Client: The target is a phosphotyrosine protein phosphatase I domain-containing protein from Desulfuribacillus stibiiarsenatis.

Target sequence: MKILFVCTGNTCRSPMAERITRNLVEKDNLNIEVQSAGVSAWDGIEMSENARLVLENRGIHSEDHLSRLVTQDLLDWADLILTMTESHRQSLLMNYQTKDNVYNLWDYTYNERTDVLDPFGGSYQIYDQCAKALENVIQDLLKKLRSY

Starting minibinder: MFQVSFFLEGFLIATIYANPGEELKKSQFERVYKDATEGGAEPITVIFNDGTIEISKNKKEYKKIEKKVFKQHEKWKKENQ

Co-folded model of the target and the binder:
């Protein structure tokens, strides 16, 4: 299965989600590939320092991430596209051709109308809260995907 | 749409919302609280659908806010049927 995480800039939320997922997938030896991108990203930007630090403190490799803009080819690669917010989801539906496979991450996992919002500009604690929220939902996402 | 926003240290960390015909779930409030407090921080600032602002310093205060949100949502549903 191929999963694409999407946020705005691909320097905070979506690369954290990607790396947390990859770490759990490797630990459990799951057949899942994961990538991330941003709806308004510049290509080639490193992950935010606090995003990198919260991942490092969890033992998760992060130093080779470079941001990238969403492309049609990347959307076509994905079996499942998971956005950080409903606004990201609507942006993809408006601007690209999709396969009825674009969901808000919390809505897909829990059937709950909840957005996780941008930690950018926040303290380490704000990024840590974001990382914990992502860990919790991704653990439950992977349980859901194993059931089917 | 009915929505409630949650802030930590002045940063918007989550939004819970419901479109017409949808219900809010207590599990949404429980997840926001768990994610916020396991990340090590209270107080949580809550902005209600009507713009009312309340601050939760502990779980007891958070649950009182949750009850107020559900009550407000019930009124909103009657007005937006």
């Amino acid at each position: 299965m191929k999963i694409l995480f999407v946020c705005t800039g691909n320097t905070c939320r979506s690369p954290m989600a990607e790396r947390i997922t990859r770490n759990l997938v490797e630990k459990d030896n799951l057949n899942i590939e994961v990538q991330s991108a941003g709806v308004s990203a510049w290509d080639g930007i490193e992950m935010s320092e606090n995003a990198r630090l919260v991942l490092e403190n969890r033992g998760i490799h992060s130093e080779d991430h470079l941001s990238r803009l969403v492309t049609q080819d990347l959307l076509d690669w994905a079996d499942l596209i998971l956005t950080m917010t409903e606004s990201h989801r609507q942006s993809l539906l408006m601007n690209y051709q999709t396969k009825d496979n674009v969901y808000n991450l919390w809505d897909y996992t829990y059937n709950e109308r909840t957005d996780v919002l941008d930690p950018f500009g926040g303290s380490y604690q704000i990024y840590d809260q974001c990382a914990k929220a992502l860990e919790n939902v991704i653990q439950d996402l992977l349980k859901k995907l194993r059931s089917y | 749409m009915f929505q409630v926003s949650f802030f930590l240290e002045g940063f918007l960390i989550a939004t819970i919302y419901a479109n017409p015909g949808e219900e809010l779930k207590k599990s949404q409030f429980e997840r926001v609280y768990k994610d916020a407090t396991e990340g090590g921080a209270e107080p949580i600032t809550v902005i209600f659908n009507d713009g009312t602002i309340e601050i939760s310093k502990n779980k007891k205060e958070y649950k009182k806010i949750e009850k107020k949100v559900f009550k407000q949502h019930e009124k909103w549903k009657k007005e937006n049927q």

Consultant: Every structure and binding effect here comes from computation, not measurement.

Client: In the binder's second strand, Phe11 rests against target Gly121, Gly122 and Ile126, while Ala14 grazes target Asp115. With F11H/A14Q, would the predicted hold be firmer?

Consultant: Yes, firmer, and this mutant becomes the reference. His11 hydrogen-bonds to the backbone of target Asp118, which phenylalanine's ring cannot do, and binder Ile13 gains a backbone bond to target Leu117. Gln14 makes only light contacts. Either substitution could be responsible.

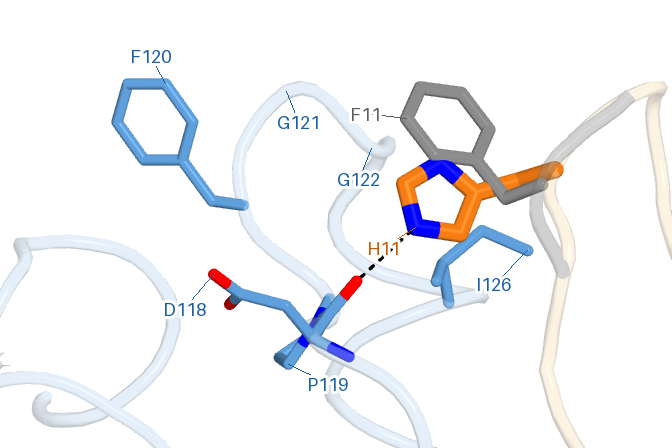
F11H near target Asp118, Pro119 and Ile126, with the old side chain gray, the new one orange and target residues blue. These views use one predicted model apiece and draw its polar contacts as dashes; a bond that most other predictions lack is treated as absent in the text.

Client: Binder Glu22, in a loop, and Glu38, in the helix, form salt bridges with target Arg113 and Lys132 respectively. What is the predicted impact of E22V/E38Q?

Consultant: Binding is essentially unaffected, so the reference stays. Both new side chains touch the same partners without the charge pairing, suggesting that these bridges add little.

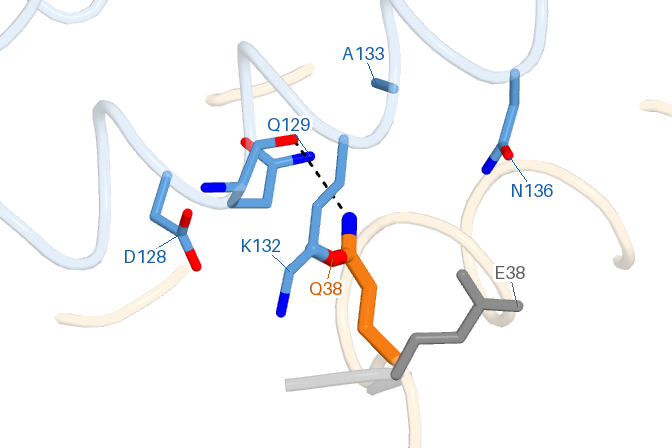
E38Q beside target Lys132 and Asn136.

Client: Gly39, in the binder's helix, has no consistent target contact. I'm curious whether G39A leaves the target bound more firmly.

Consultant: More firmly, by prediction, and we carry it forward. Ala39 settles against target Gln129. Its methyl probably fills a small gap, and alanine also suits a helix better than glycine.

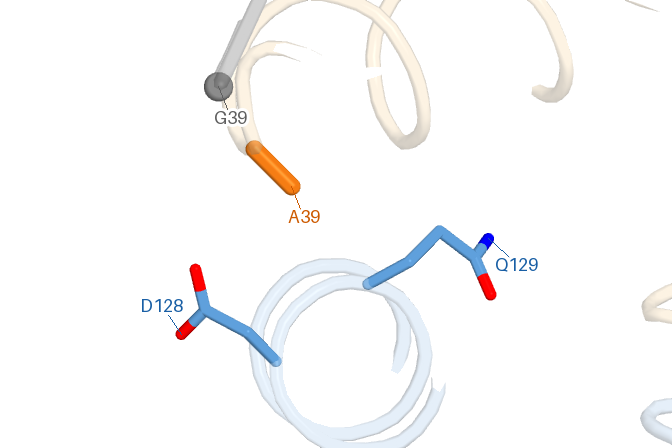
G39A beside target Asp128 and Gln129.

Client: Arg31, in the same helix, lies against target Tyr110 and forms a salt bridge with target Glu112. Would R31I likely compromise the hold?

Consultant: Yes, severely, according to the prediction, so Arg31 stays. No reliable bound arrangement emerges. Isoleucine has neither arginine's reach nor its charge, which may both matter here.

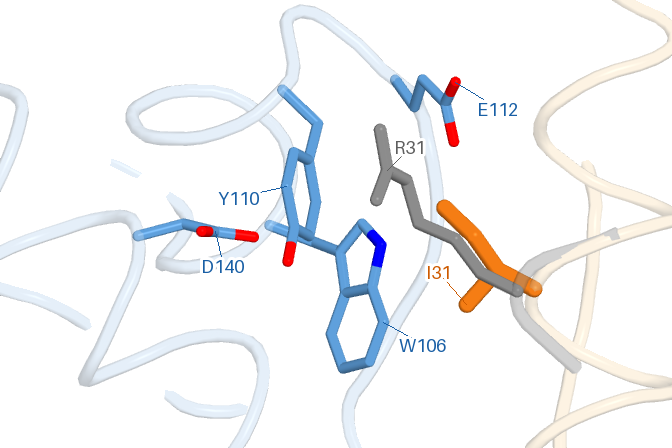
R31I with target Tyr110 and Glu112.

Client: Leu8, in the binder's first strand, touches target Gln129, and binder Gln14 brushes target Trp106, Gln129 and the strand around Val116. Would L8I/Q14A give a firmer modelled grip?

Consultant: No, a weaker one, and the reference stands. Ile8 touches target Ile126 instead, while Ala14 only skims target Asp115 and Leu117. Shortening residue 14 may leave a gap, but this pair cannot separate the effects.

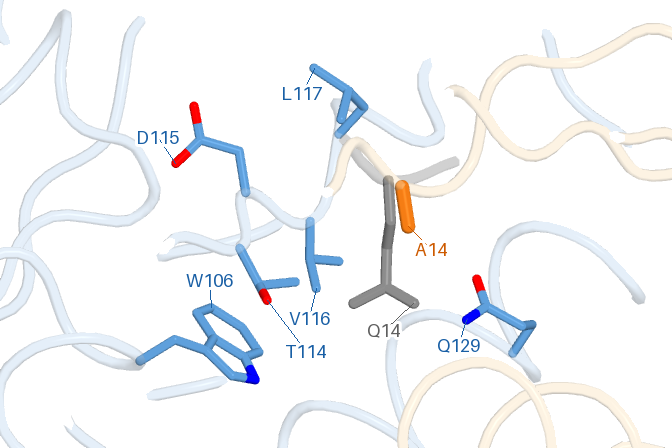
Q14A near target Trp106, Asp115, Leu117 and Gln129.

Client: Asp35, in the binder's helix, contacts target Ala133 and hydrogen-bonds to target Asn136. How does D35S affect computed binding?

Consultant: It strengthens, giving a new reference. Ser35 hydrogen-bonds to target Gln129 and fits against target Lys132 and Ala133. Binder Gln14 now also bonds to Gln129, and binder Lys34 to Asn136. A smaller, neutral side chain seems to let these polar groups pair up better.

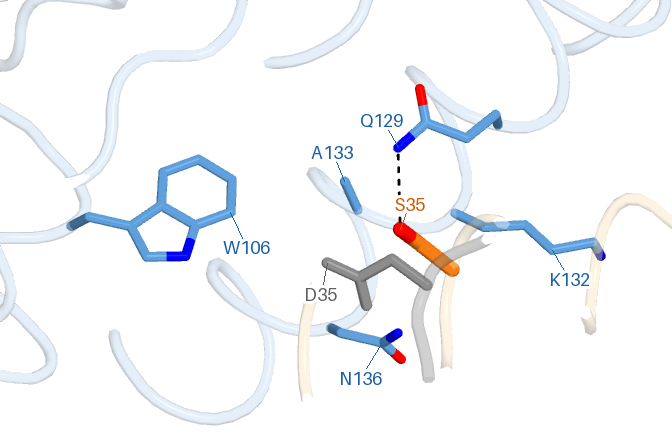
D35S among target Gln129, Lys132, Ala133 and Asn136.

Client: Binder Thr15 shares a backbone hydrogen bond with target Asp115 and touches target Leu117; binder Glu22 pairs with target Arg113. Does T15A/E22D leave the target more firmly bound?

Consultant: No, about as firmly in the prediction, so neither is kept. Ala15 preserves the backbone bond and Asp22 the salt bridge. Strand pairing uses main-chain atoms, which probably explains the tolerance at 15.

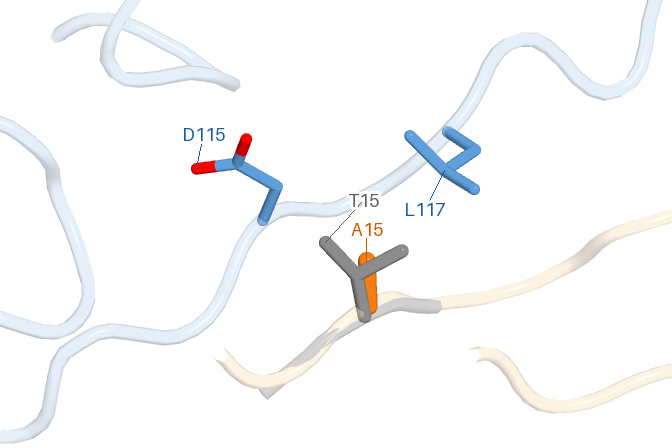
T15A beside target Asp115 and Leu117.

Client: Gln28, in the binder's helix, touches target Glu112 and hydrogen-bonds to target Thr114 and the Arg113 backbone. Binder Arg31 meets target Tyr110 and Glu112. Would Q28Y/R31K likely loosen the hold?

Consultant: Yes, the predicted loss is large, and both are dropped. The mutant has no trustworthy placement on the target. Tyrosine may crowd the site, or lysine may be a poor stand-in for arginine's flat, hydrogen-bonding tip; either could suffice.

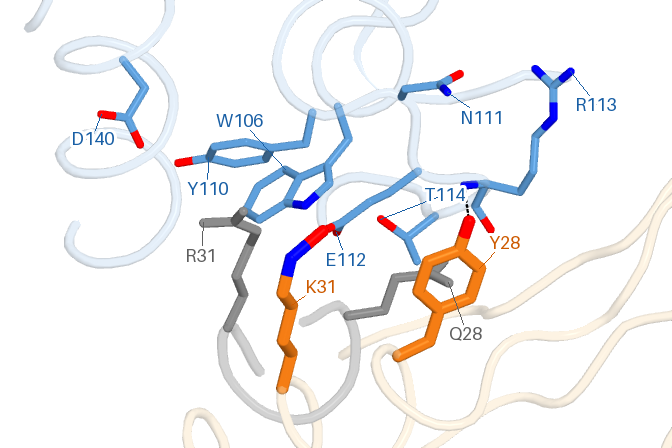
Q28Y/R31K near target Tyr110, Glu112, Arg113 and Thr114.

Client: Lys25, in a binder loop, hydrogen-bonds to the backbone of target Asn111. With K25Q, would the binder hold on more tightly?

Consultant: No, the computed hold is much the same, and Lys25 stays. Gln25 makes the same bond, so a positive charge seems unnecessary.

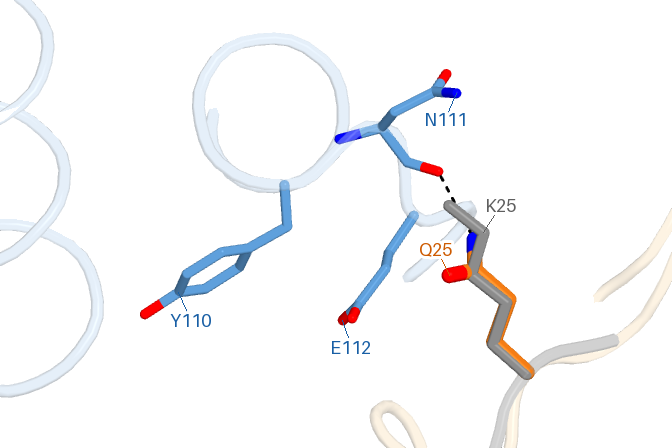
K25Q beside target Tyr110, Asn111 and Glu112.

Client: Ile53, in the binder's fourth strand, makes no lasting contact with the target. What does I53E do to predicted affinity?

Consultant: Little, and the reference is unchanged. Glu53 also stays clear of the target, presumably why the added charge goes unnoticed.

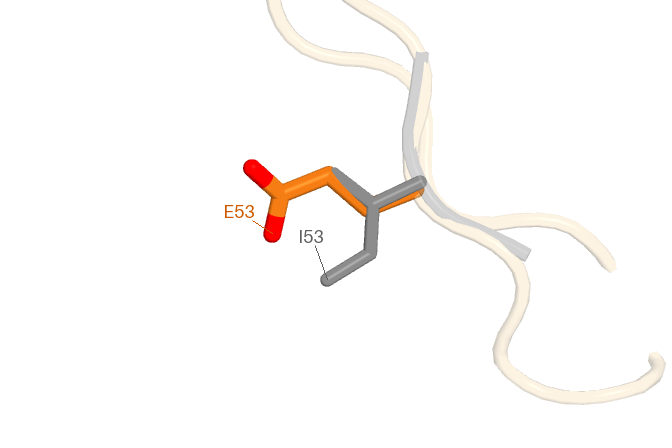
I53E, with no target residue close enough to show.

Client: Gly40, in the loop after the binder's helix, makes a backbone hydrogen bond to target Gln125. I wonder whether G40P binds more firmly.

Consultant: No, far less firmly in the model, so Gly40 remains. Pro40 loses that contact, binder Ala39 loses its own bond to Gln125, and binder Lys34 and Glu38 let go of target Asn136. Proline lacks a backbone NH and cannot adopt many of glycine's angles, so it probably distorts the helix end.

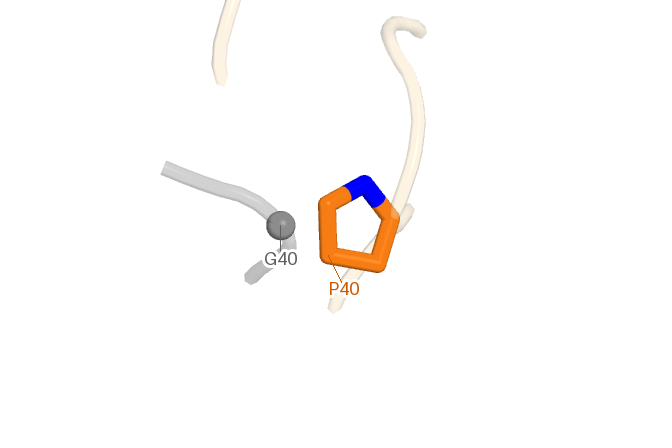
G40P, with the old binder laid onto the new pose and no target residue near enough to draw.

Client: Binder Glu22 bridges to target Arg113, and binder Ala41, in a loop, touches target Gln125. Would E22D/A41L likely weaken the hold?

Consultant: Unlikely; the predicted hold is about level, and we keep the reference. Asp22 touches Arg113 without a salt bridge, and Leu41 also reaches target Ile126. Binder Glu38 and Ala39 lose hydrogen bonds, so gains and losses may cancel.

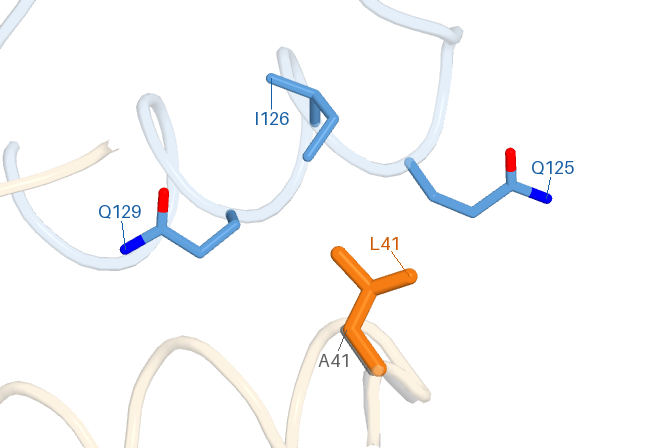
A41L beside target Gln125, Ile126 and Gln129.

Client: Binder Gln14 hydrogen-bonds to target Gln129. With Q14A alone, would the expected grip be firmer?

Consultant: No, weaker, so glutamine stays. Ala14 cannot make that bond and only grazes target Asp115 and Leu117. This isolates a contribution from Gln14, and suggests that its removal also hurt the L8I/Q14A mutant.

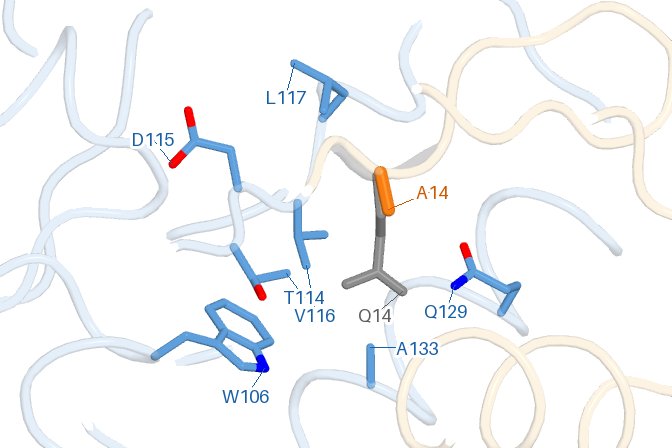
Q14A with target Asp115, Leu117 and Gln129.

Client: Binder Ala39 sits against target Asp128 and Gln129, its backbone bonded to target Gln125. What is the impact of A39L?

Consultant: Predicted binding falls sharply, and Ala39 is retained. No dependable complex is found. Since alanine beats both glycine and leucine, the space probably fits a methyl but not a large branched group.

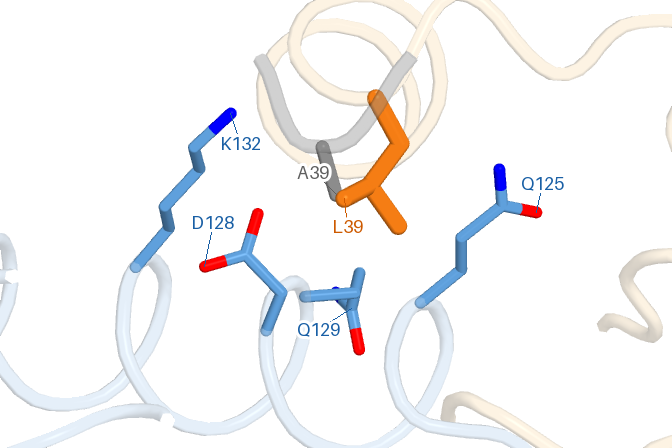
A39L among target Gln125, Asp128, Gln129 and Lys132.

Client: Binder Gln14 bonds to target Gln129, and binder Gln28 to target Arg113 and Thr114. Does Q14K/Q28K leave the target more firmly held?

Consultant: No, much less firmly by prediction, and the reference stands. The binder's position becomes too uncertain to read contacts from. Lysine cannot accept hydrogen bonds as glutamine does, and its charge may be costly to bury, but neither site can be singled out.

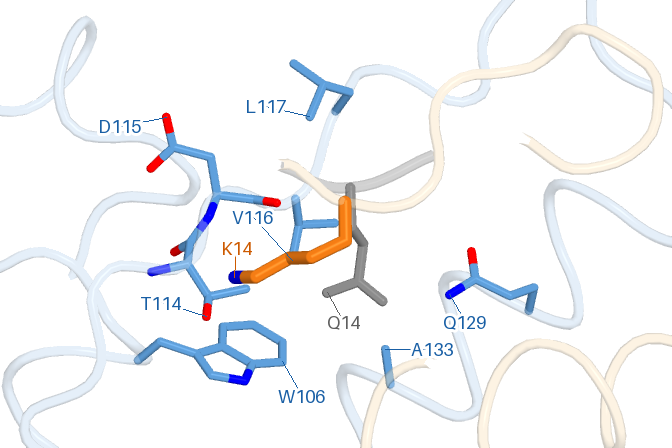
Q14K near target Trp106, Val116 and Gln129, with the mutant laid onto the earlier design's pose.

Client: Leu12, in the binder's second strand, leans on target Leu117, while Ile47, in its third, has no stable target contact. Would L12P/I47V likely compromise binding?

Consultant: Unlikely; the modelled hold tightens, making this the reference. Pro12 only brushes target Leu117 and Asp118, and Val47 stays out of contact. However, binder His11 gains a bond to the backbone of target Pro119 and contacts with target Gly121 and Gly122. Proline may set the backbone to position His11, though I47V could contribute too.

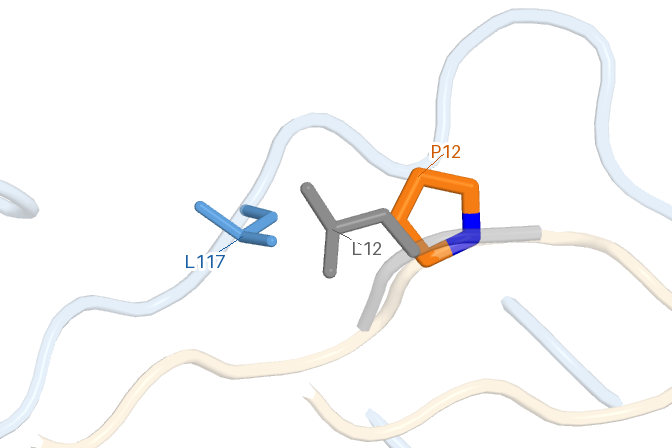
L12P beside target Leu117.

Client: In this reference, binder Thr15 pairs with the backbone of target Asp115, and binder Glu22 with target Arg113. Would T15A/E22D now give a firmer hold?

Consultant: No, the predicted hold is about the same, so neither is adopted. The backbone bond and salt bridge survive, and Ala15 touches target Leu117, again suggesting tolerant positions.

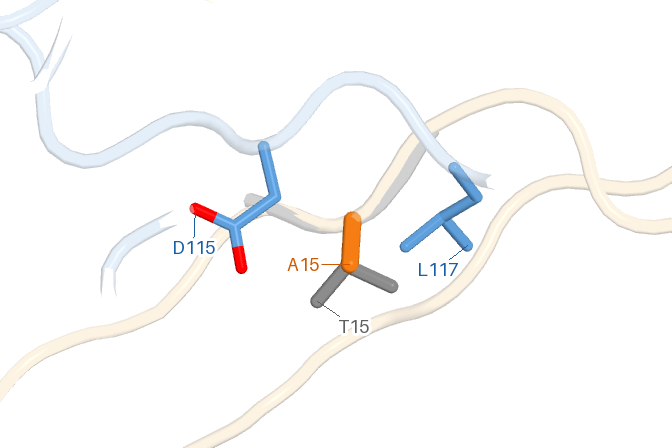
T15A next to target Asp115 and Leu117.

Client: Which design is best overall, and what does this target want?

Consultant: The best carries F11H/L12P/A14Q/D35S/G39A/I47V and is predicted to bind far better than the start, with a confidently modelled interface.

Final sequence: MFQVSFFLEGHPIQTIYANPGEELKKSQFERVYKSATEAGAEPITVVFNDGTIEISKNKKEYKKIEKKVFKQHEKWKKENQ

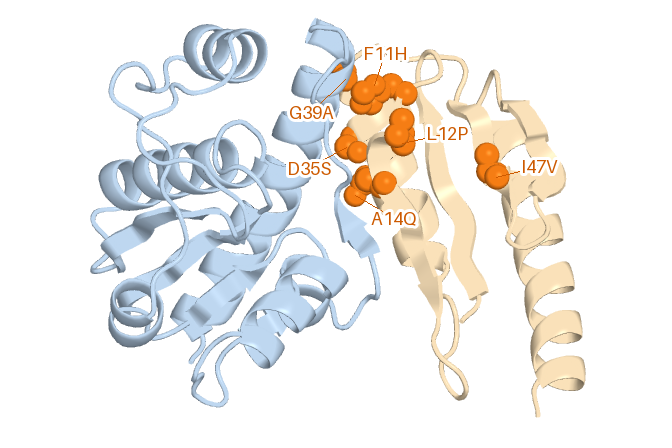
The final complex, with the target pale blue, the binder pale orange and side chains that differ from the start as orange spheres.

Consultant: The predictions favor a binder strand whose residues 13, 15 and 17 pair, backbone to backbone, with target Leu117, Asp115 and Arg113. On that strand, they favor Gln14 reaching target Gln129, and His11 with Pro12 beside the target's Asp118–Gly122 loop, though neither of those two is tested alone.

Along the binder's helix, they favor long, positive Arg31 at target Tyr110 and Glu112, small polar Ser35 at target Gln129, and just a methyl at 39, followed by flexible Gly40 at target Gln125. Gln28 is prudent to keep, although it is only ever changed alongside another residue.

Binder positions 15, 22, 25, 38, 41 and 53 tolerate the substitutions tried. The predictions argue against alanine at 14, isoleucine at 31, bulk at 39, proline at 40, and the pairs Q28Y/R31K and Q14K/Q28K.